The target was a PAS domain-containing protein from Sorangium cellulosum.

Target sequence: MGTKDRVEDWHDVLDNASLGVHLVDANGKILWANKLELELLGYTREEYINRHVADFHVDKDVIDQILCSLAGTSKLASYPARLRAKDGSMKHVLINSSVFKRDGQFVHSRCFTSFISETVYEQLKSEMLRGRRAG

Starting antibody Fv, with heavy (H:) and light (L:) chains each numbered sequentially: VH: EVQLVESGGGLMRPGGSLKLSCAASGFTFSRYLMSWVRQTPEKRLEWVAYISGDGSTIYYADTEKGRFTISRDNAKNTLYLQLSSLKIEDTAMYYCVRVKQPGDAFDYWGQGTSVTVSS VL: DIKMTQSPSSMYASLGERVTFTCKASQDVYKSLSWFQQRPGKSPKTLIYRTSNLADGVPSRFSGSGSGQDYSLTISSLEYEDMGVYFCLQDSNEVWTFGGGTKLELK

Predicted complex (target, then binder):
Amino acid sequence: MGTKDRVEDWHDVLDNASLGVHLVDANGKILWANKLELELLGYTREEYINRHVADFHVDKDVIDQILCSLAGTSKLASYPARLRAKDGSMKHVLINSSVFKRDGQFVHSRCFTSFISETVYEQLKSEMLRGRRAG
Amino acid sequence: EVQLVESGGGLMRPGGSLKLSCAASGFTFSRYLMSWVRQTPEKRLEWVAYISGDGSTIYYADTEKGRFTISRDNAKNTLYLQLSSLKIEDTAMYYCVRVKQPGDAFDYWGQGTSVTVSS
Amino acid sequence: DIKMTQSPSSMYASLGERVTFTCKASQDVYKSLSWFQQRPGKSPKTLIYRTSNLADGVPSRFSGSGSGQDYSLTISSLEYEDMGVYFCLQDSNEVWTFGGGTKLELK
């Protein structure tokens, strides 16, 4: 019984995390999401899993850019976005993503979702647009 | 059974005001984005506005900005549209509409209530 | 606002005929496009969402396609109950816009 018994299963760690998590496959389909993401957006798992991730973005050009960036650079850092909850309320987020590859092939992205205020979103969006050459 | 029943339409003169209502039943009203869509006498459809379940997210079509107010009362399961500064081009059938969830378009439409604006 | 153009405003077709409706956007709508049918005397109902997904209960003779600015709805074999007006809607951001509609009448 090594150190493995002193650390909970990583699925439980992610399900109890204080930020949203979802995985997206090469076709843009959501494969999995943690408990917090489902609760904050108000979806059942059945309503969220196997849907195209763009279905949940308000701005379709933004999610198109996100998906293109992950296909090309494999990373996305602190990208501001707007998500639509089940009841239609708008949620402002920062998305941090990386790509899992197997034998050099894209398998899925890992997307970490930080929920932020509209005011913070507007400030970060404005800063990103002024400094877009880096981002 | 999902039902959406509009009321409050009528004949108005330009510059007038009118409040439309939509009584909702058969679903948990507060869980759904609700919208108003109108159909002109020429049969064109025009999106007017939508409001989130908690009322925190509201958007209007540009042509109605500043003249119309969408609201809801979740305790009464009722959606509202306040029409102000009415113009002849606001003549239409006004539909109450439910959005199932993001990525799915409208899934239930009411029967509509008629607004006629003429001098 | 994103303008959605449907032409022609009306068309005639025979039962069993293949019918195609078109909808053109003034800019890329990223496949965020829905199709609605309004039968005479009825409220509209959803046929297709996100370009090609059939809504629940919609017959498989309906299909949708397109990308960028150009979208179409096809009825593979026209049936009597398909008479009515067909509308497209884009929802690629917070402002939603309908096309002008195309009326389908039987010959």

All structures and changes in binding described here were predicted by a computational model, and none was measured.

## Candidate 1

The pair L:K31N and L:D91N was predicted to boost binding over the starting design, and this candidate became the parent for further mutations. Neither asparagine held a steady contact, and of the old residues only L:Asp91 had grazed the target, at Lys60. Elsewhere, H:Ser52, H:Gln101 and H:Pro102 gained packing against target Asp87, Tyr43 and Lys86, respectively, while H:Thr57 and H:Pro102 lost other contacts. The benefit may therefore have been indirect.

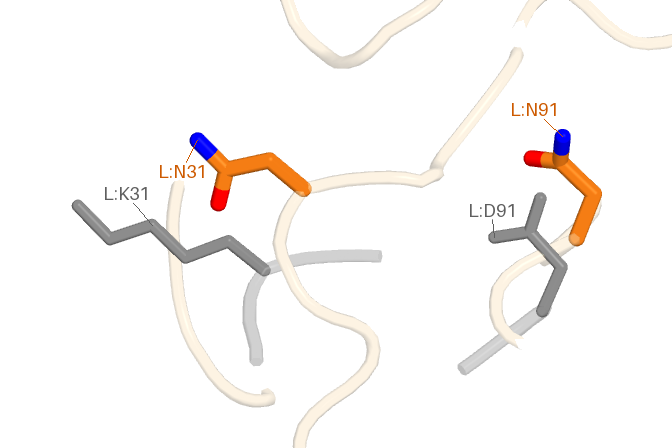
L:D91N and L:K31N, with old side chains gray and new ones orange; target residues, blue in close-ups, are too distant to appear. The close-ups each come from a single predicted structure, whose polar contacts are dashed; some don't hold up in repeat predictions, and the text doesn't count them.

## Candidate 2

With H:R31Y and L:Y30H, the antibody was predicted to bind far more weakly, and neither mutation was kept. H:Arg31 had formed a salt bridge with target Glu47, hydrogen-bonded to the Gly42 backbone and rested against Lys86. The uncharged tyrosine merely brushed Lys86 and Asp87. L:His30 preserved the contact with target Lys60, so the visible losses were in the heavy chain, although either mutation could have contributed.

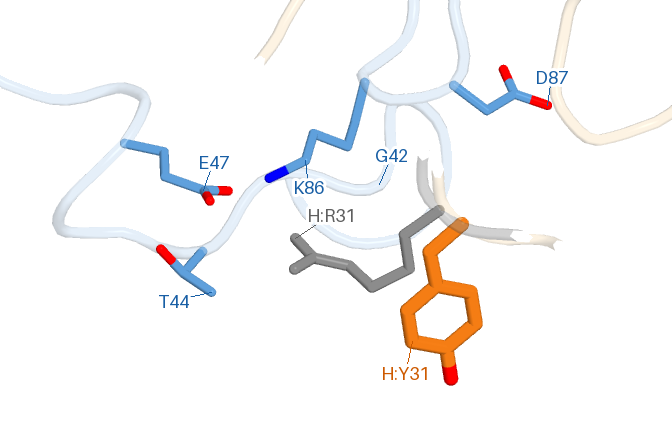
H:R31Y beside target Gly42, Thr44, Glu47, Lys86 and Asp87.

## Candidate 3

Combining H:S30Y with H:S52T gave a design far inferior by the score, so the parent stayed. H:Ser30 had only skimmed target Asp87, whereas H:Ser52 lay against Asp87, Gly88 and Ser89. Threonine's extra methyl group may have crowded that close fit, or the tyrosine may have been too bulky. The model could not place this antibody reliably, leaving no new contacts to test either idea.

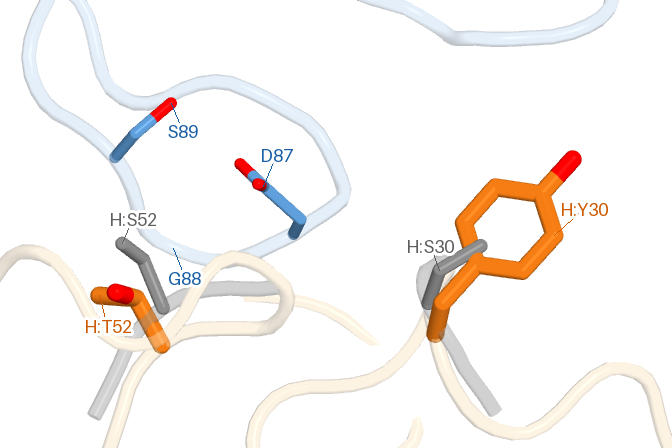
H:S52T and H:S30Y with target Asp87, Gly88 and Ser89.

## Candidate 4

H:L33N and H:T57K were predicted to diminish binding sharply and were dropped. H:Leu33 had covered target Gly88 and shared a backbone hydrogen bond with Asp87. The polar asparagine bonded instead to the backbone of Lys86 and Gly88, while H:Lys57 lost threonine's bond to the target Met90 backbone. The antibody shifted, bringing CDR-H3 onto target Asp55 and Phe56 and stripping contacts from H:Arg31. The new interactions apparently did not repay the loss of the original arrangement.

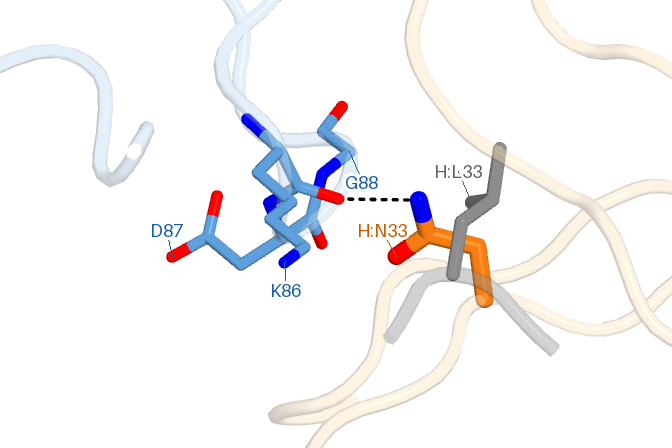
H:L33N next to target Lys86, Asp87 and Gly88.

## Candidate 5

The design carrying H:K100E and H:G103A was predicted to bind more tightly and became the new parent. H:Lys100 had made a backbone hydrogen bond with target Lys86, and reversing its charge produced a salt bridge to that lysine. H:Ala103 lightly touched target Arg51, where glycine had grazed Asp55.

Nearby, H:Leu33 and H:Gln101 gained packing against target Arg84. H:Arg31 gave up its bonds to target Gly42 and Glu47 but also escaped the like charge of Lys86. Better charge pairing around Lys86 is a plausible explanation, though the alanine's share was not isolated.

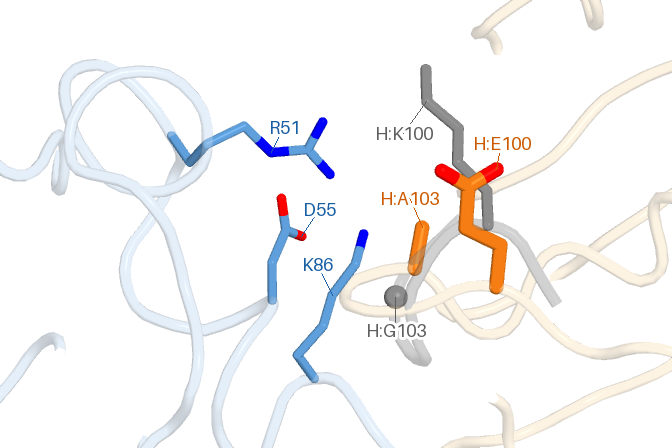
H:K100E and H:G103A with target Arg51, Asp55 and Lys86.

## Candidate 6

H:Y59Q together with L:R50G left predicted binding about the same, and the parent was retained. H:Tyr59 had hydrogen-bonded to target Arg82 and leaned on Met90, while L:Arg50 had formed a salt bridge with target Asp55. Neither replacement kept a steady contact, and the bridge from H:Asp104 to target Arg84 also disappeared. The contacts do not explain why so much could be lost at so little cost.

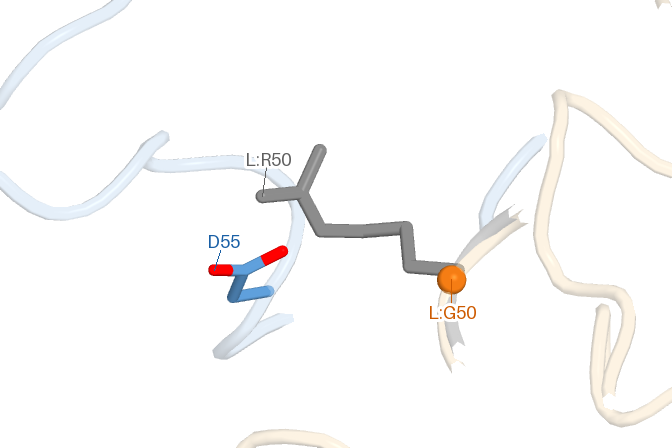
L:R50G opposite target Asp55.

## Candidate 7

Introducing H:S52D and L:R50Q made the design inferior by the score, and both were set aside. H:Asp52 still lay against target Gly88 and Ser89, but brought a negative charge close to Asp87, and H:Asp54 lost its backbone hydrogen bond to that residue. L:Gln50 exchanged the salt bridge with target Asp55 for a hydrogen bond. Since candidate 6 had tolerated losing this arginine, repulsion at H:Asp52 seemed the likelier cause.

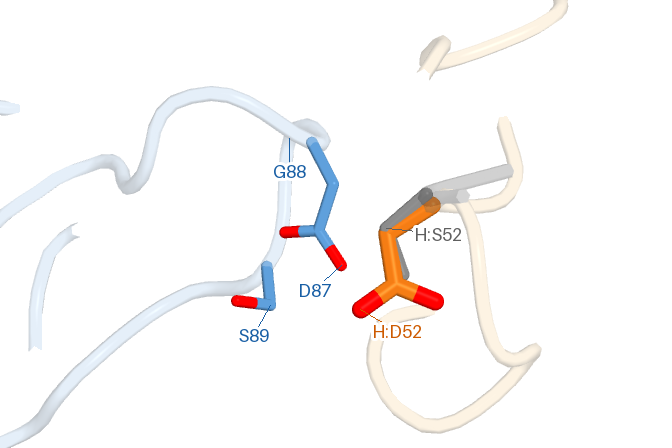
H:S52D beside target Asp87, Gly88 and Ser89.

## Candidate 8

Weaker binding was predicted for L:S32T with L:N93D, so the parent stood. L:Thr32 met target Lys60 as serine had, and L:Asp93 skimmed target Val58 and Asp59 as asparagine had. These unchanged contacts offered no clear explanation. An added negative charge near Asp59 or a branched side chain beside Lys60 could each have been unfavorable.

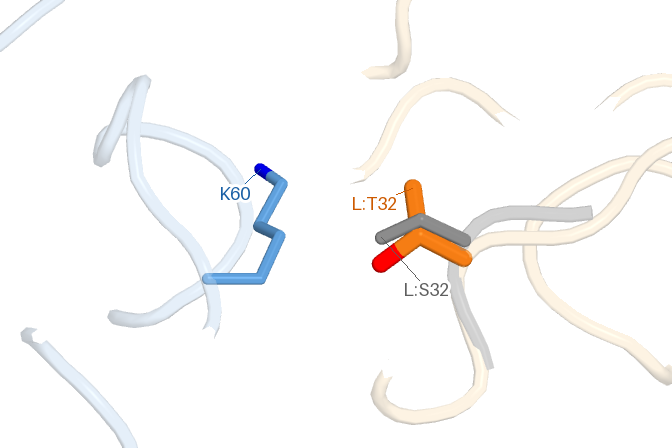
L:S32T with target Lys60.

## Candidate 9

The mutations H:F106M and L:A55L were roughly level with the parent by the score and were not adopted. The first lay in CDR-H3 and the second in CDR-L2, but neither position steadily touched the target before or after. Exchanging one nonpolar side chain for another away from the contact surface presumably disturbed little.

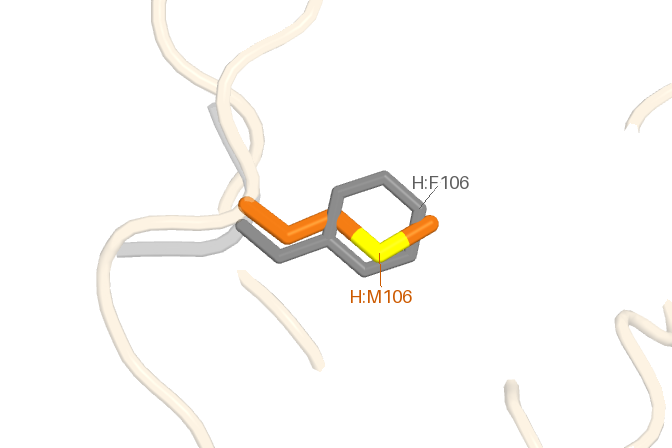
H:F106M, with no target residue near enough to show.

## Candidate 10

H:Y32G and L:Y30A were predicted to diminish binding greatly, and the parent was kept. L:Tyr30 had spread across target Lys60, Asp61 and Asp64, a helical patch of which alanine reached only Lys60. H:Tyr32 had merely grazed target Asp87, as did the glycine, yet H:Leu33 lost its packing against target Arg84 and H:Gln101 against Gly88. Both a smaller contact surface and a more flexible CDR-H1 may have mattered.

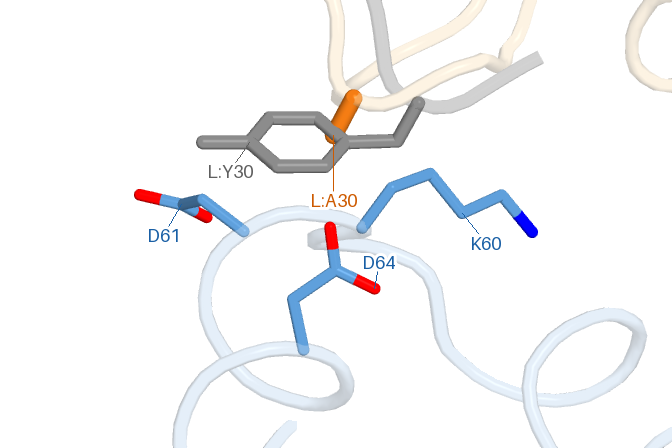
L:Y30A facing target Lys60, Asp61 and Asp64.

## Candidate 11

The combination of H:L33Y and H:G53L proved far inferior by the score and was discarded. In the parent, both H:Leu33 and H:Gly53 hydrogen-bonded through their backbones to the backbone of target Asp87. Such bonds require a close approach, which larger side chains could obstruct. This remained an inference, because the model found no dependable bound arrangement for the candidate.

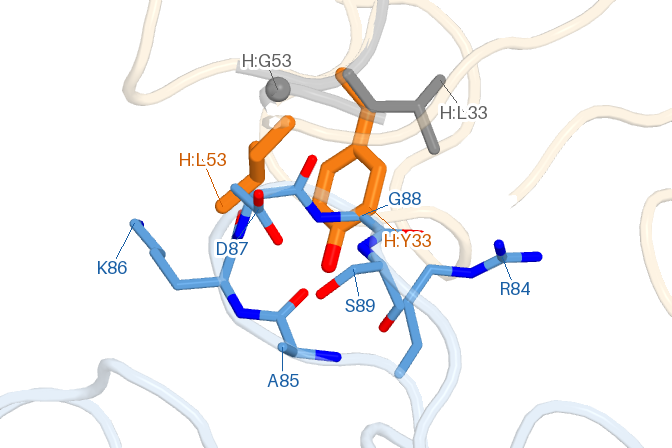
H:L33Y and H:G53L overlaid on the parent's pose, with target Arg84 through Ser89.

## Candidate 12

Carrying H:R31K and L:E94F, the antibody was predicted to bind more weakly and did not replace the parent. H:Arg31 was by now only loosely in touch with the target, and lysine behaved similarly. L:Phe94 lay against target Arg82 but could not reproduce glutamate's salt bridge to it. That loss probably outweighed any relief from removing a negative charge near target Asp59.

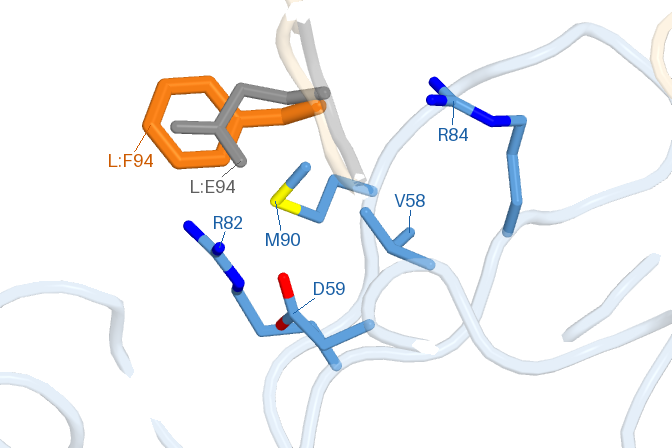
L:E94F among target Val58, Asp59, Arg82, Arg84 and Met90.

## Candidate 13

H:S56K and the reversion L:N91D made no appreciable difference to predicted binding, so the parent kept L:Asn91. H:Lys56 lost serine's faint contact with target Ser89, while L:Asp91, like the asparagine, just reached target Lys60. The bridge from H:Asp104 to target Arg84 vanished without evident cost. The result hinted that L:Asn91 was not essential in this background, although the accompanying lysine could have masked an effect.

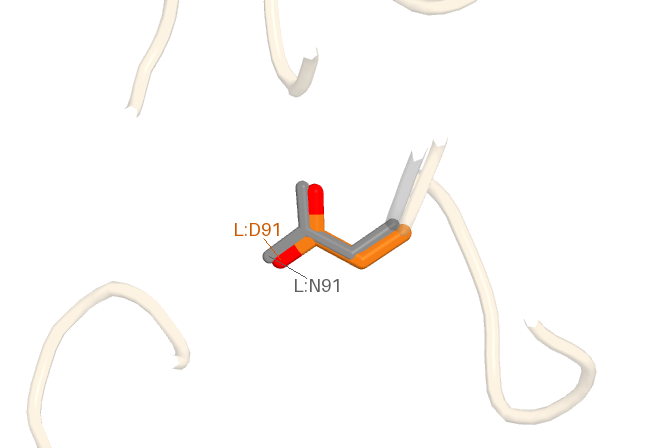
L:N91D, with no target residue close enough to draw.

## Candidate 14

Pairing H:T57D with H:A103R was predicted to diminish binding, and neither was carried forward. H:Asp57 preserved threonine's packing against target Ser89 and Met90 and its hydrogen bond to the Met90 backbone. H:Arg103, however, put a positive charge near target Arg51, which alanine had only brushed, and H:Asp104 lost its bridge to target Arg84. That bridge had seemed dispensable before, making repulsion from Arg51 the more plausible cause.

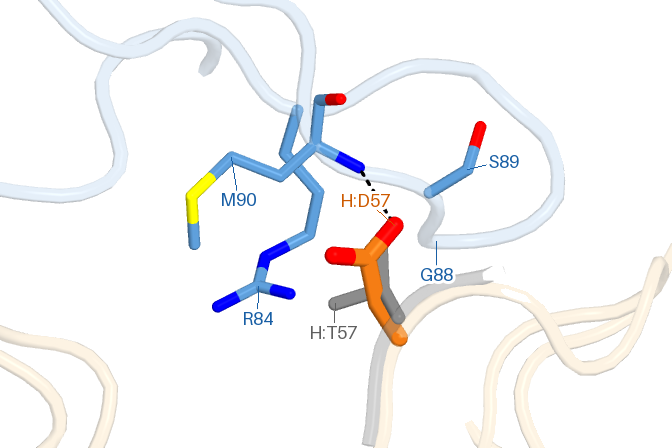
H:T57D alongside target Arg84, Gly88, Ser89 and Met90.

## Candidate 15

With H:Y59H and L:R50H, the design was comparable to the parent by the score, and the parent remained. H:His59 kept a ring against target Met90 but lost the hydrogen bond to Arg82. L:His50 retained only a slight touch on target Asp55 in place of the salt bridge. As in candidate 6, the original side chains seemed to contribute less than their contacts suggested, perhaps because polar groups must shed water to pair up.

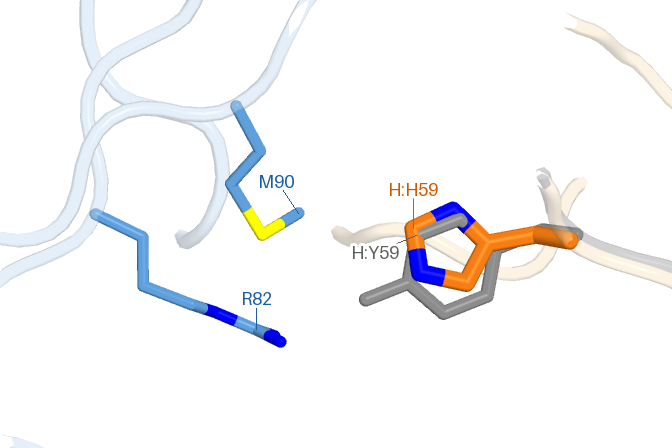
H:Y59H with target Arg82 and Met90.

## Candidate 16

Much weaker binding was predicted for H:S52H with L:N93F, and both were rejected. H:His52 kept serine's packing against target Gly88 and Ser89 and added hydrogen bonds to their backbone. L:Phe93 settled against target Asp59 and Asp61, where asparagine had made little contact. However, H:Leu33 lost its backbone bond to target Asp87, and both it and H:Tyr50 lost packing against Arg84. The larger residues may have gained local contacts by displacing more valuable ones.

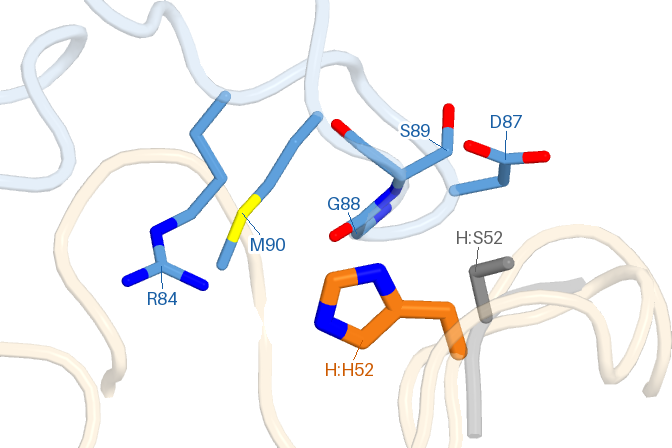
H:S52H among target Arg84, Asp87, Gly88, Ser89 and Met90.

## The resulting design

Candidate 5 was the best design overall and was far superior to the start by the score. It carried L:K31N, L:D91N, H:K100E and H:G103A.

Final sequence: VH: EVQLVESGGGLMRPGGSLKLSCAASGFTFSRYLMSWVRQTPEKRLEWVAYISGDGSTIYYADTEKGRFTISRDNAKNTLYLQLSSLKIEDTAMYYCVRVEQPADAFDYWGQGTSVTVSS VL: DIKMTQSPSSMYASLGERVTFTCKASQDVYNSLSWFQQRPGKSPKTLIYRTSNLADGVPSRFSGSGSGQDYSLTISSLEYEDMGVYFCLQNSNEVWTFGGGTKLELK

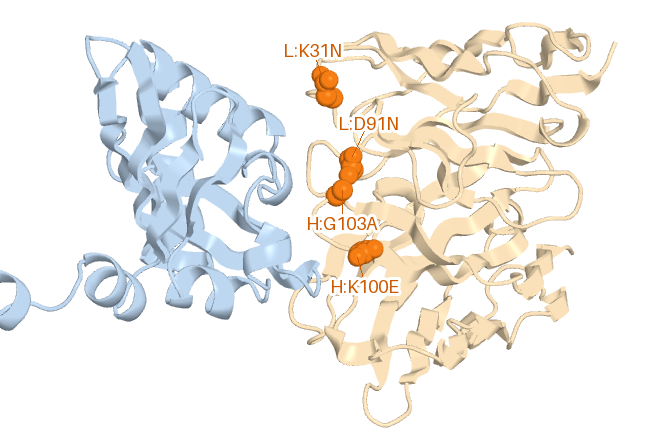
The final complex, with the target pale blue, the antibody pale orange and side chains that differ from the start shown as orange spheres.

The predictions favored a close heavy-chain fit around the target segment from Arg84 to Met90. In the confidently modelled final interface, H:Leu33 and H:Gly53 bonded to the Asp87 backbone, small and neutral H:Ser52 lay against Gly88 and Ser89, and H:Thr57 bonded to the Met90 backbone. Acidic H:Glu100 paired with target Lys86, while H:Tyr50 and H:Gln101 met Arg84 and H:Pro102 nestled against Tyr43, Arg51, Asp55 and Phe56.

On the light chain, the predictions favored a broad aromatic side chain, L:Tyr30, over target Lys60, Asp61 and Asp64, with small L:Ser32 and L:Ser92 beside Lys60 and acidic L:Glu94 facing Arg82. H:Tyr59 and L:Arg50 tolerated the replacements tried.

Because mutations came in pairs, these preferences are inferences. They argue against adding bulk at H:Leu33, H:Ser52 or H:Gly53, making H:Leu33 polar, stripping the rings from L:Tyr30 and H:Tyr32 together, or placing further like charges beside target Asp87 or Arg51.